# Design review: a nanobody against quinol monooxygenase YgiN

The starting design was a 112-residue nanobody (VHH) that had no reliably modelled position on its target, quinol monooxygenase YgiN from Actinomycetota. All structures and outcomes here were model predictions, and none was checked by experiment.

Target sequence: MHVMIRSKVGAEHVERSLELLREVYAELDRVRPERLRYASYQLDDKVTFVAFAEMDGPEVLRPLEAFQRYRAALDEFCEDPPELTMLDEVGSYGFR

Starting nanobody: EVQLVESGGGLVQAGGSLRLSCVASGIDISTRLMAWYRQPPGNERDWVATILKESTKYADSVKGRFTVSRDNAKNTLYLQMNSLEPEDTATYYCWDYYGDIWGQGTLVTVSS

This is the structural model for those sequences.
């Protein structure tokens, strides 16, 4: 399954959000979970972040402690809750 | 407090059908990522199906046979299981992704 996550953080939280994301990617590099692909992007406005997750099922995210900390922090950092959208893959190139 | 309660499991012959229900309380499932999992005897829990708003996804092993749906007025998640096979024998759980909340499960036994 493919999911897009869009988060808009308060400007004062941008630096902390990036720090938490670095911890997420350090965890992913260490744990190397099977059946998960994850990518994060910051938009030109600096406050909007878009992530894409490809996974067999959402349970792969449960044991990722840094990810759960990042996700919990977004409750404080975002005025509106992060928006999740389920996607159908049309194709990909160079991301594998 | 959040609770998920599954029901509708039982014994069914191969080729038969069952409809599982998961009644939610303490959350509104209409906008939540909800999922069905199953645990075959002596094995780990396997993903079965996911629903988020109007979007659904299925494990390859159940595509075309199982349908996940919900009734927002009853705050209830459903799993319609058709063309059941002995390999579908498992305890079936519903799951709230965000809260990491599981139901207690409902046993489905498919006899040959």
């Amino acid at each position: 399954m493919h999911v897009m996550i869009r988060s808009k953080v308060g400007a004062e939280h941008v630096e902390r959000s990036l720090e938490l994301l670095r911890e997420v990617y350090a965890e992913l590099d260490r744990v190397r979970p099977e059946r998960l692909r994850y990518a994060s992007y910051q938009l030109d406005d600096k406050v909007t972040f878009v992530a894409f997750a490809e996974m067999d099922g959402p349970e792969v995210l449960r044991p990722l402690e840094a990810f759960q900390r990042y996700r919990a922090a977004l409750d404080e950092f975002c005025e509106d809750p992060p928006e999740l959208t389920m996607l159908d893959e049309v194709g990909s190139y160079g991301f594998r | 407090e959040v609770q998920l309660v599954e029901s509708g499991g039982g014994l069914v012959q191969a080729g038969g059908s069952l409809r599982l229900s998961c009644v939610a309380s303490g959350i509104d499932i209409s906008t939540r990522l909800m999922a069905w999992y199953r645990q075959p005897p002596g094995n780990e829990r396997d993903w079965v199906a996911t629903i988020l708003k109007e979007s659904t996804k299925y494990a390859d092993s159940v595509k075309g046979r199982f349908t996940v749906s919900r009734d927002n007025a009853k705050n209830t998640l459903y799993l319609q299981m058709n063309s059941l096979e002995p390999e579908d024998t498992a305890t079936y759980y519903c799951w709230d992704y965000y809260g990491d909340i599981w139901g207690q499960g409902t046993l489905v036994t498919v006899s040959s």

Each mutant carried one or more swaps in the binder and was compared with the template, meaning the best design up to that point. Numbering runs sequentially along each chain and follows no antibody scheme.

## 1. Trp95→Gly and Asp100→Tyr

These swaps removed a large ring and an acid from CDR3, neither with known target contacts. The predicted effect was a probable wash. The mutant's position remained uncertain, so contacts offered no explanation, and the template stayed.

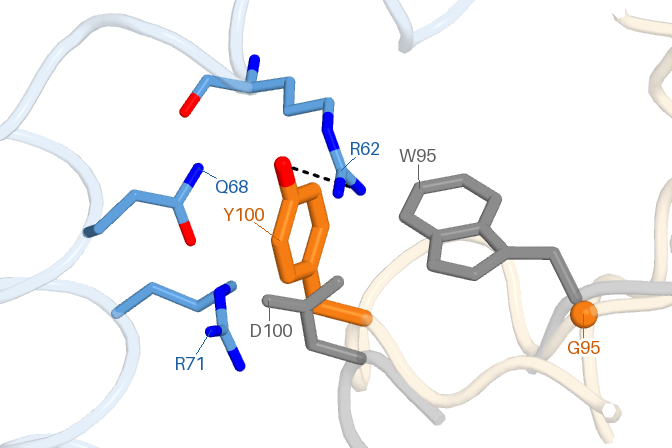
Trp95→Gly and Asp100→Tyr with target Arg62, Gln68 and Arg71, the old binder overlaid on the new pose (old side chains gray, new orange, target blue). Dashes in these pictures mark polar contacts in a single prediction; the discussion ignores those that don't recur across predictions.

## 2. Leu52→Phe and Asp100→Ala

Leu52 in CDR2 became aromatic and Asp100 lost its charge, neither having an established partner. Against the template, the mutant was predicted to be worse. It had no dependable pose either, and the loss could not be assigned to one swap.

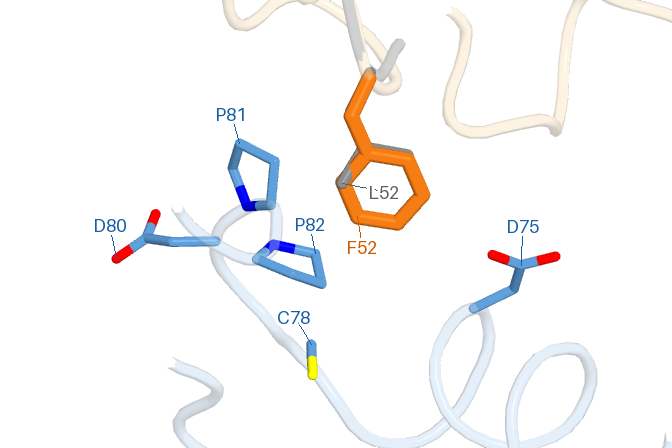
Leu52→Phe with target Asp75, Cys78, Asp80, Pro81 and Pro82, the old binder overlaid on the new pose.

## 3. Tyr98→Phe

This swap removed the hydroxyl from a CDR3 tyrosine whose contacts were unknown. Predicted affinity held about steady. The hydroxyl seemed to matter little in this still unplaced binder, and the swap was not kept.

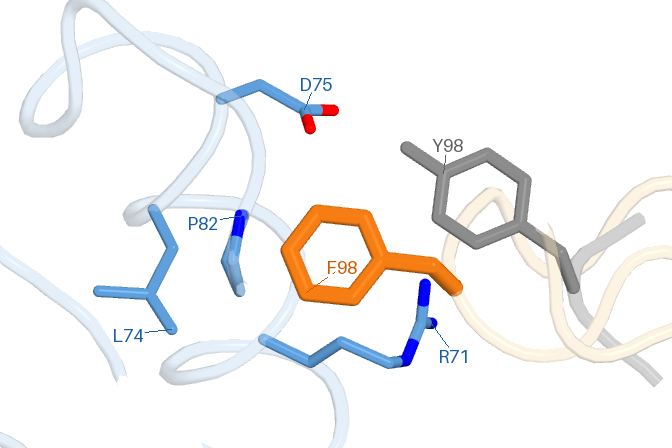
Tyr98→Phe with target Arg71, Leu74, Asp75 and Pro82.

## 4. Lys57→Met

Lys57 in CDR2, also without a known partner, gave way to an uncharged chain of similar length. The prediction was for little change. No clear binding mode emerged, and lysine stayed.

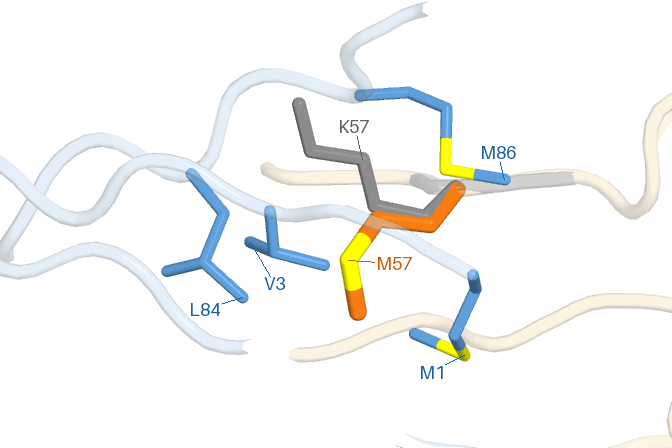
Lys57→Met with target Met1, Val3, Leu84 and Met86, the old binder overlaid on the new pose.

## 5. Ser55→Gly and Tyr98→Thr

Side chains shrank in both CDR2 and CDR3, at positions with no assigned contacts. The mutant came out below the template in the prediction. With its placement unresolved, the cause was unclear, and both swaps were dropped.

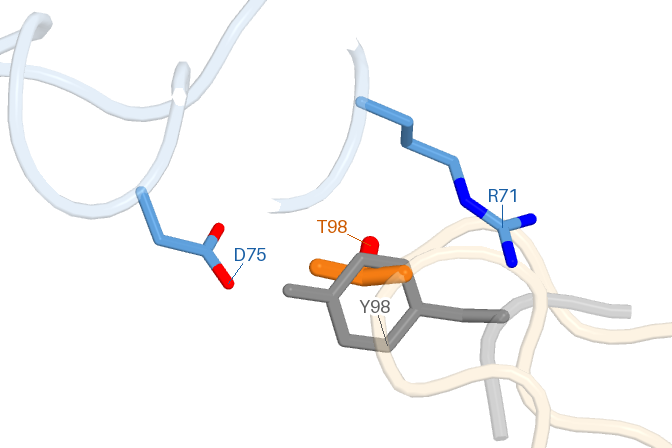
Tyr98→Thr with target Arg71 and Asp75.

## 6. Leu33→Phe and Leu52→Phe

Leucines in CDR1 and CDR2, their partners unknown, became aromatic. Predicted affinity went down, again without a trustworthy pose. Both mutants carrying Phe52 had now lost ground, but neither tested it alone.

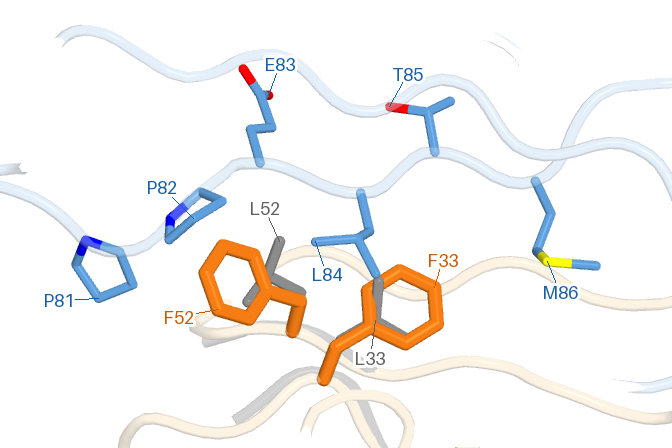
Leu33→Phe and Leu52→Phe with target Pro81 through Met86, the old binder overlaid on the new pose.

## 7. Lys57→Asn

The binder's still unplaced Lys57 became a short, neutral amide. The modelled effect was probably negligible. As with methionine, there was no reliable interface to interpret, and the starting design remained the template.

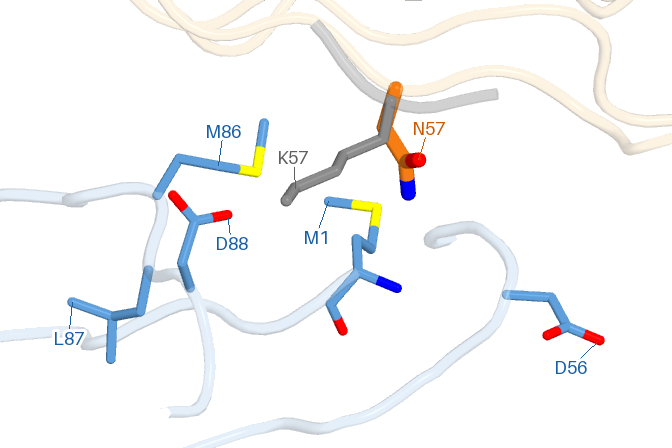
Lys57→Asn with target Met1, Asp56, Met86, Leu87 and Asp88.

## 8. Glu54→Gly and Tyr98→Lys

An acid left CDR2 and a base replaced a ring in CDR3, with neither old residue's contacts known. This mutant was predicted to be better and became the template.

The binder now had a credible pose, in which Gly54 made no consistent contact and Lys98 only grazed target Arg71. A more positive binder may have suited this acid-rich target, but those sparse contacts did not explain the gain, and neither swap could be credited alone.

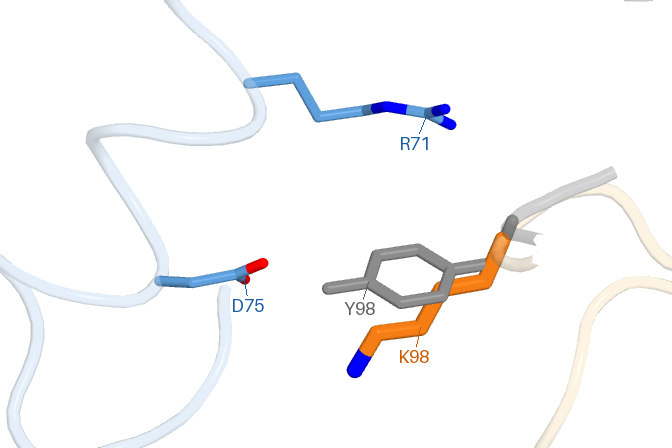
Tyr98→Lys with target Arg71 and Asp75.

## 9. Tyr97→Ala

In the new template, Tyr97 of CDR3 rested against target Pro58, Leu61 and Arg71. With alanine there, predicted affinity fell. Ala97 kept no stable contact, although binder Leu52 picked up target Thr85. A methyl group was probably too small to reach the patch around Pro58, and tyrosine stayed.

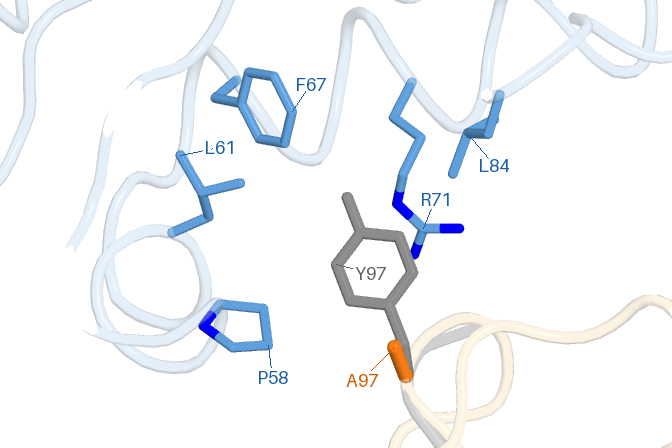
Tyr97→Ala with target Pro58, Leu61, Phe67, Arg71 and Leu84.

## 10. Tyr97→Ser

The same ring, lying on target Pro58, Leu61 and Arg71, gave way to a small polar group. The model indicated a probable impairment.

Ser97 made a backbone hydrogen bond to target Arg71 but lost the packing. Binder Leu52 again reached target Thr85, while binder Lys57 lost its hydrogen bond to the backbone of target Leu87. The new interactions apparently could not offset these losses.

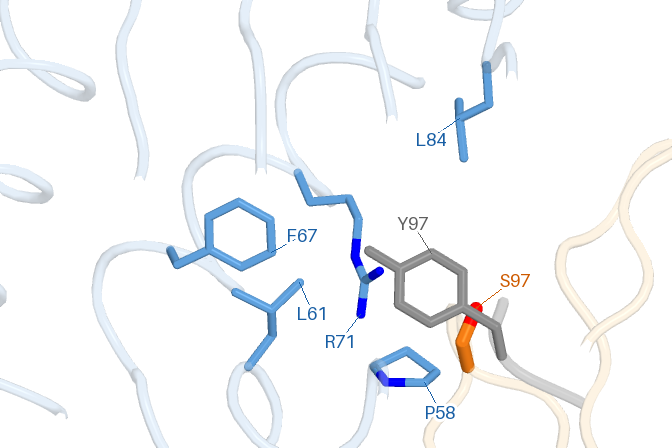
Tyr97→Ser with target Pro58, Leu61, Phe67, Arg71 and Leu84.

## 11. Ile51→Asp and Asp100→Tyr

Ile51 in CDR2 had only brushed target Met86, whereas Asp100 lay against target Arg62 and formed a salt bridge with it. The mutant was predicted to be far worse than the template, and its pose became uncertain. Breaking the salt bridge was one plausible cause, and putting a charge at a position that usually faces the nanobody's core was another.

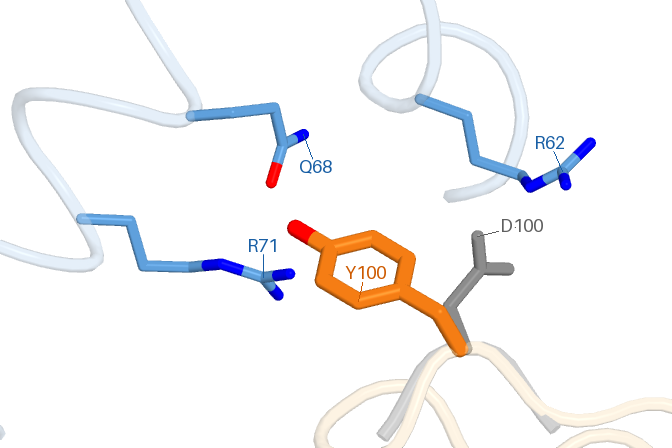
Asp100→Tyr with target Arg62, Gln68 and Arg71, the mutant overlaid on the template's pose.

## 12. Lys57→Arg

Lys57 lay along target Met1 and Met86, hydrogen-bonded to the backbone of Leu87 and formed a salt bridge with Asp88. With arginine, predicted affinity rose, and the mutant became the template.

Arg57 kept the same partners, while binder Asp100 lost its packing on target Arg62 but retained the salt bridge. No added contact explained the gain. The broad guanidinium group may have engaged the backbone and the acid with better geometry.

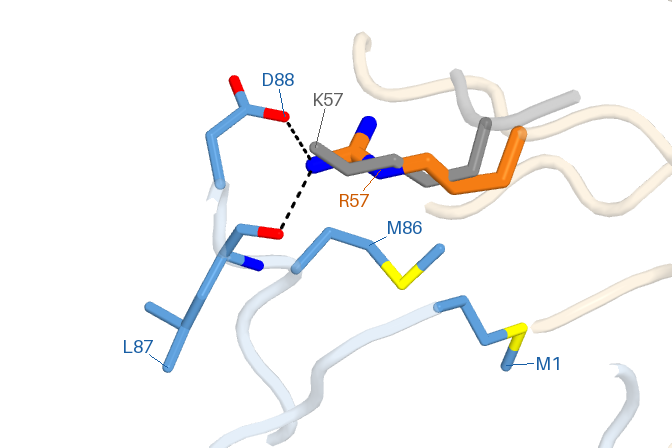
Lys57→Arg with target Met1, Met86, Leu87 and Asp88.

## 13. Asp100→Phe

This swap put a nonpolar ring in place of the acid paired with target Arg62. The predicted result was a large impairment, and the binder could no longer be placed reliably. Because the swap stood alone, it suggested that this binding mode depended on the charge pair, although the ring's bulk might also have interfered.

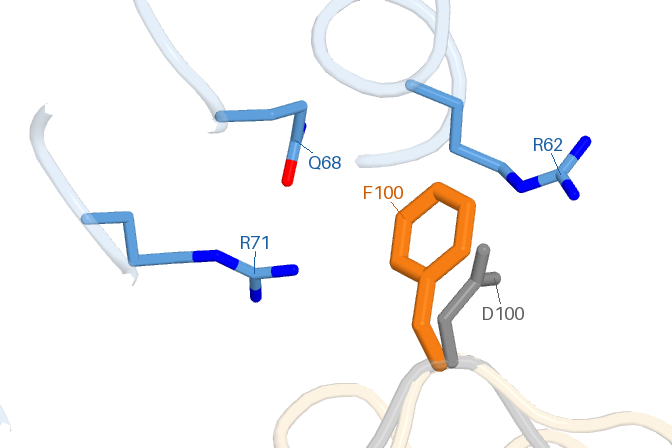
Asp100→Phe with target Arg62, Gln68 and Arg71, the mutant overlaid on the template's pose.

## 14. Leu33→Lys and Arg57→Asn

Leu33 had lightly touched target Met1, Pro58 and Leu84, while Arg57 engaged Met1, Met86, Leu87 and Asp88. The mutant fell far below the template in the prediction and had no clear pose.

Asparagine lacked arginine's reach and charge, and lysine brought a charge near nonpolar residues, so either could have contributed. Asn57 had been neutral in mutant 7, but that template had no established interface to lose.

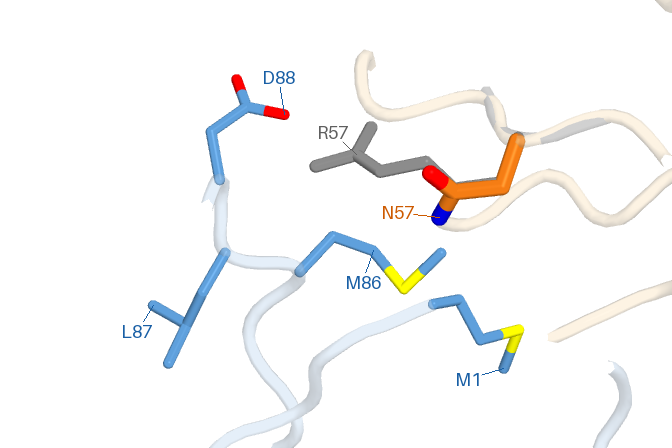
Arg57→Asn with target Met1, Met86, Leu87 and Asp88, the mutant overlaid on the template's pose.

## 15. Arg57→Gln

Here a neutral amide replaced the arginine that touched target Met1, Met86 and Leu87 and paired with Asp88. Predicted affinity dropped sharply.

Gln57 kept the methionine packing and hydrogen-bonded to the backbones of target His2 and Leu87, but the salt bridge was gone. At target Arg62, binder Trp95 and Trp102 lost their packing while Asp100 regained its own. In this pose, hydrogen bonding seemed a poor substitute for a positive charge at position 57.

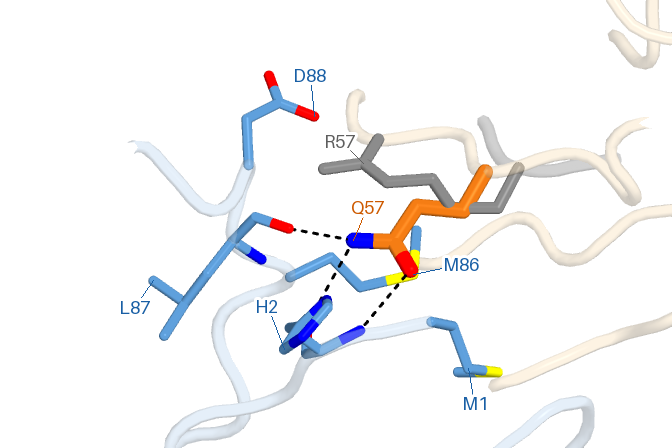
Arg57→Gln with target Met1, His2, Met86, Leu87 and Asp88.

## 16. Leu52→Ser and Ser55→Asn

In CDR2, Leu52 covered the target's strand residues Leu84 and Met86, and Ser55 also leaned on Met86. The model judged this pair a major setback and gave no convincing pose. Losing leucine's hydrophobic cover was a likely reason, though the larger Asn55 could have shared responsibility.

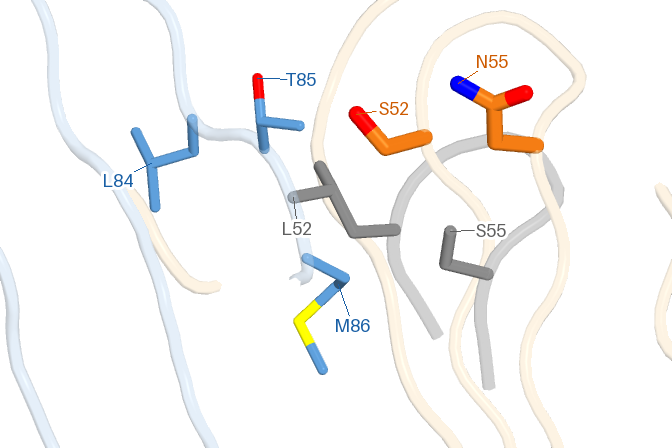
Leu52→Ser and Ser55→Asn with target Leu84, Thr85 and Met86.

## 17. Trp95→Glu

Trp95 in CDR3 pressed against Pro58 and Arg62 on a target helix. With glutamate, the mutant was predicted to be much worse than the template.

Glu95 formed a salt bridge with target Arg62, binder Leu33 settled onto target Leu84, and binder Trp47 onto target Pro58 and Glu59. However, the ring's packing disappeared, as did the hydrogen bond from binder Tyr37 to target Glu59. A broad aromatic surface was probably worth more here than another charge pair.

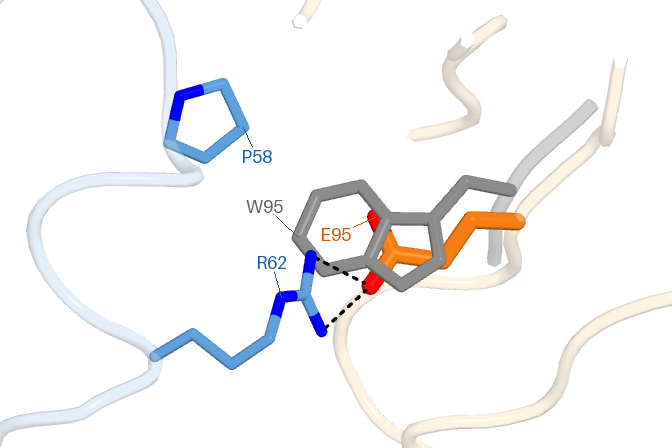
Trp95→Glu with target Pro58 and Arg62.

## 18. Tyr97→Glu

In this template, Tyr97 contacted target Pro58, Leu61 and Arg71, with a backbone hydrogen bond to the last. Under glutamate, predicted affinity was roughly unchanged, so tyrosine stayed.

Glu97 still touched target Pro58 and made a salt bridge with Arg71. Binder Asp100 gained packing on target Arg62 as Trp102 lost it. Unlike alanine and serine, glutamate reached Pro58, which together with its charge may have compensated for the ring.

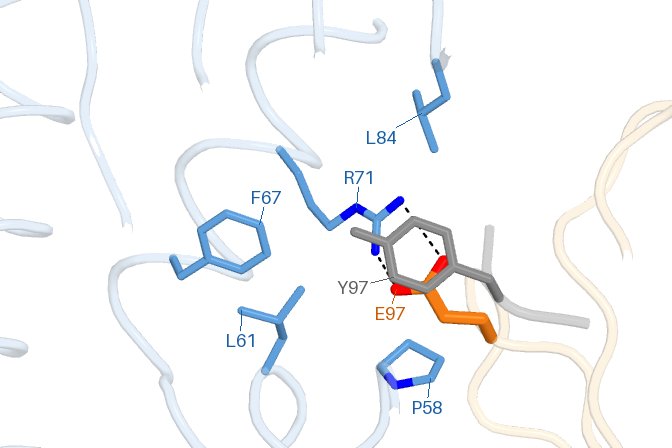
Tyr97→Glu with target Pro58, Leu61, Phe67, Arg71 and Leu84.

## 19. Tyr97→Val

A compact, branched side chain replaced the tyrosine on target Pro58, Leu61 and Arg71. The prediction was a probable improvement, and the swap was kept.

Val97 touched only target Pro58. Binder Trp95 gained packing on target Glu59, while Trp102 lost its contact with Arg62. Valine may have preserved the useful proline contact while letting Trp95 settle against the helix. Across the swaps at position 97, keeping Pro58 seemed to matter more than side-chain size.

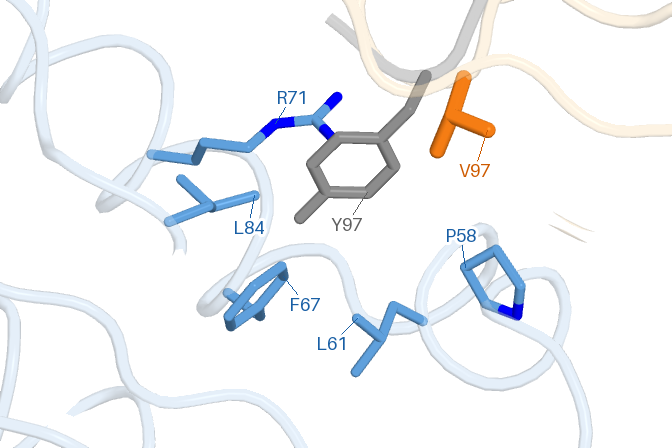
Tyr97→Val with target Pro58, Leu61, Phe67, Arg71 and Leu84.

## The resulting design

Mutant 19 was the best overall, carrying Glu54→Gly, Lys57→Arg, Tyr97→Val and Tyr98→Lys. It was predicted to be far better than the start, with moderate confidence in its interface.

Final nanobody: EVQLVESGGGLVQAGGSLRLSCVASGIDISTRLMAWYRQPPGNERDWVATILKGSTRYADSVKGRFTVSRDNAKNTLYLQMNSLEPEDTATYYCWDVKGDIWGQGTLVTVSS

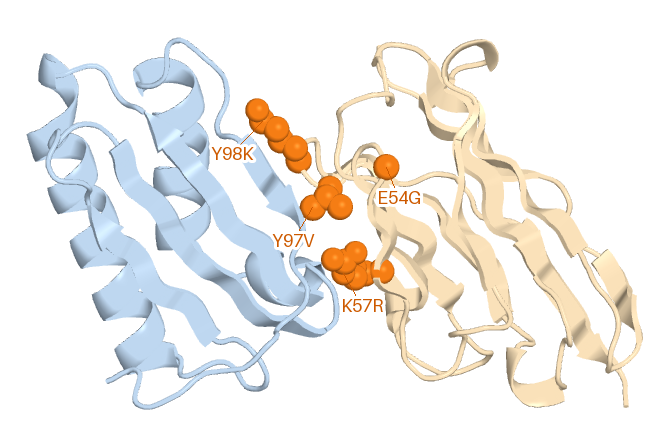
The final complex, with the target pale blue, the binder pale orange and side chains differing from the start as orange spheres.

## What the predictions favored for this target

On the target's strands, the predictions favored close packing over Met1, Leu84 and Met86, supplied by binder Thr50, Leu52, Ser55 and Arg57. Position 57 needed a long, positive side chain, preferably arginine, to reach the target's Leu87 backbone and Asp88.

On the helical side, they favored a large aromatic at binder position 95 against target Pro58, Glu59 and Arg62, a compact hydrophobe at 97 against Pro58, and an acid at 100 paired with Arg62. Binder Lys98 ended with a salt bridge to target Asp75 and a backbone hydrogen bond to Arg71, though its contribution was never isolated. The framework also took part, with Tyr37 hydrogen-bonding to target Glu59 and Trp47 resting on target Asp56 and Gly57.

Within this pose, the predictions argued against neutralizing binder position 57, putting an aromatic at 100, trading Trp95 for an acid, or shrinking 97 to alanine or serine. Polar replacements for binder Leu33, Ile51 and Leu52 also looked risky, but each was tried only alongside another swap.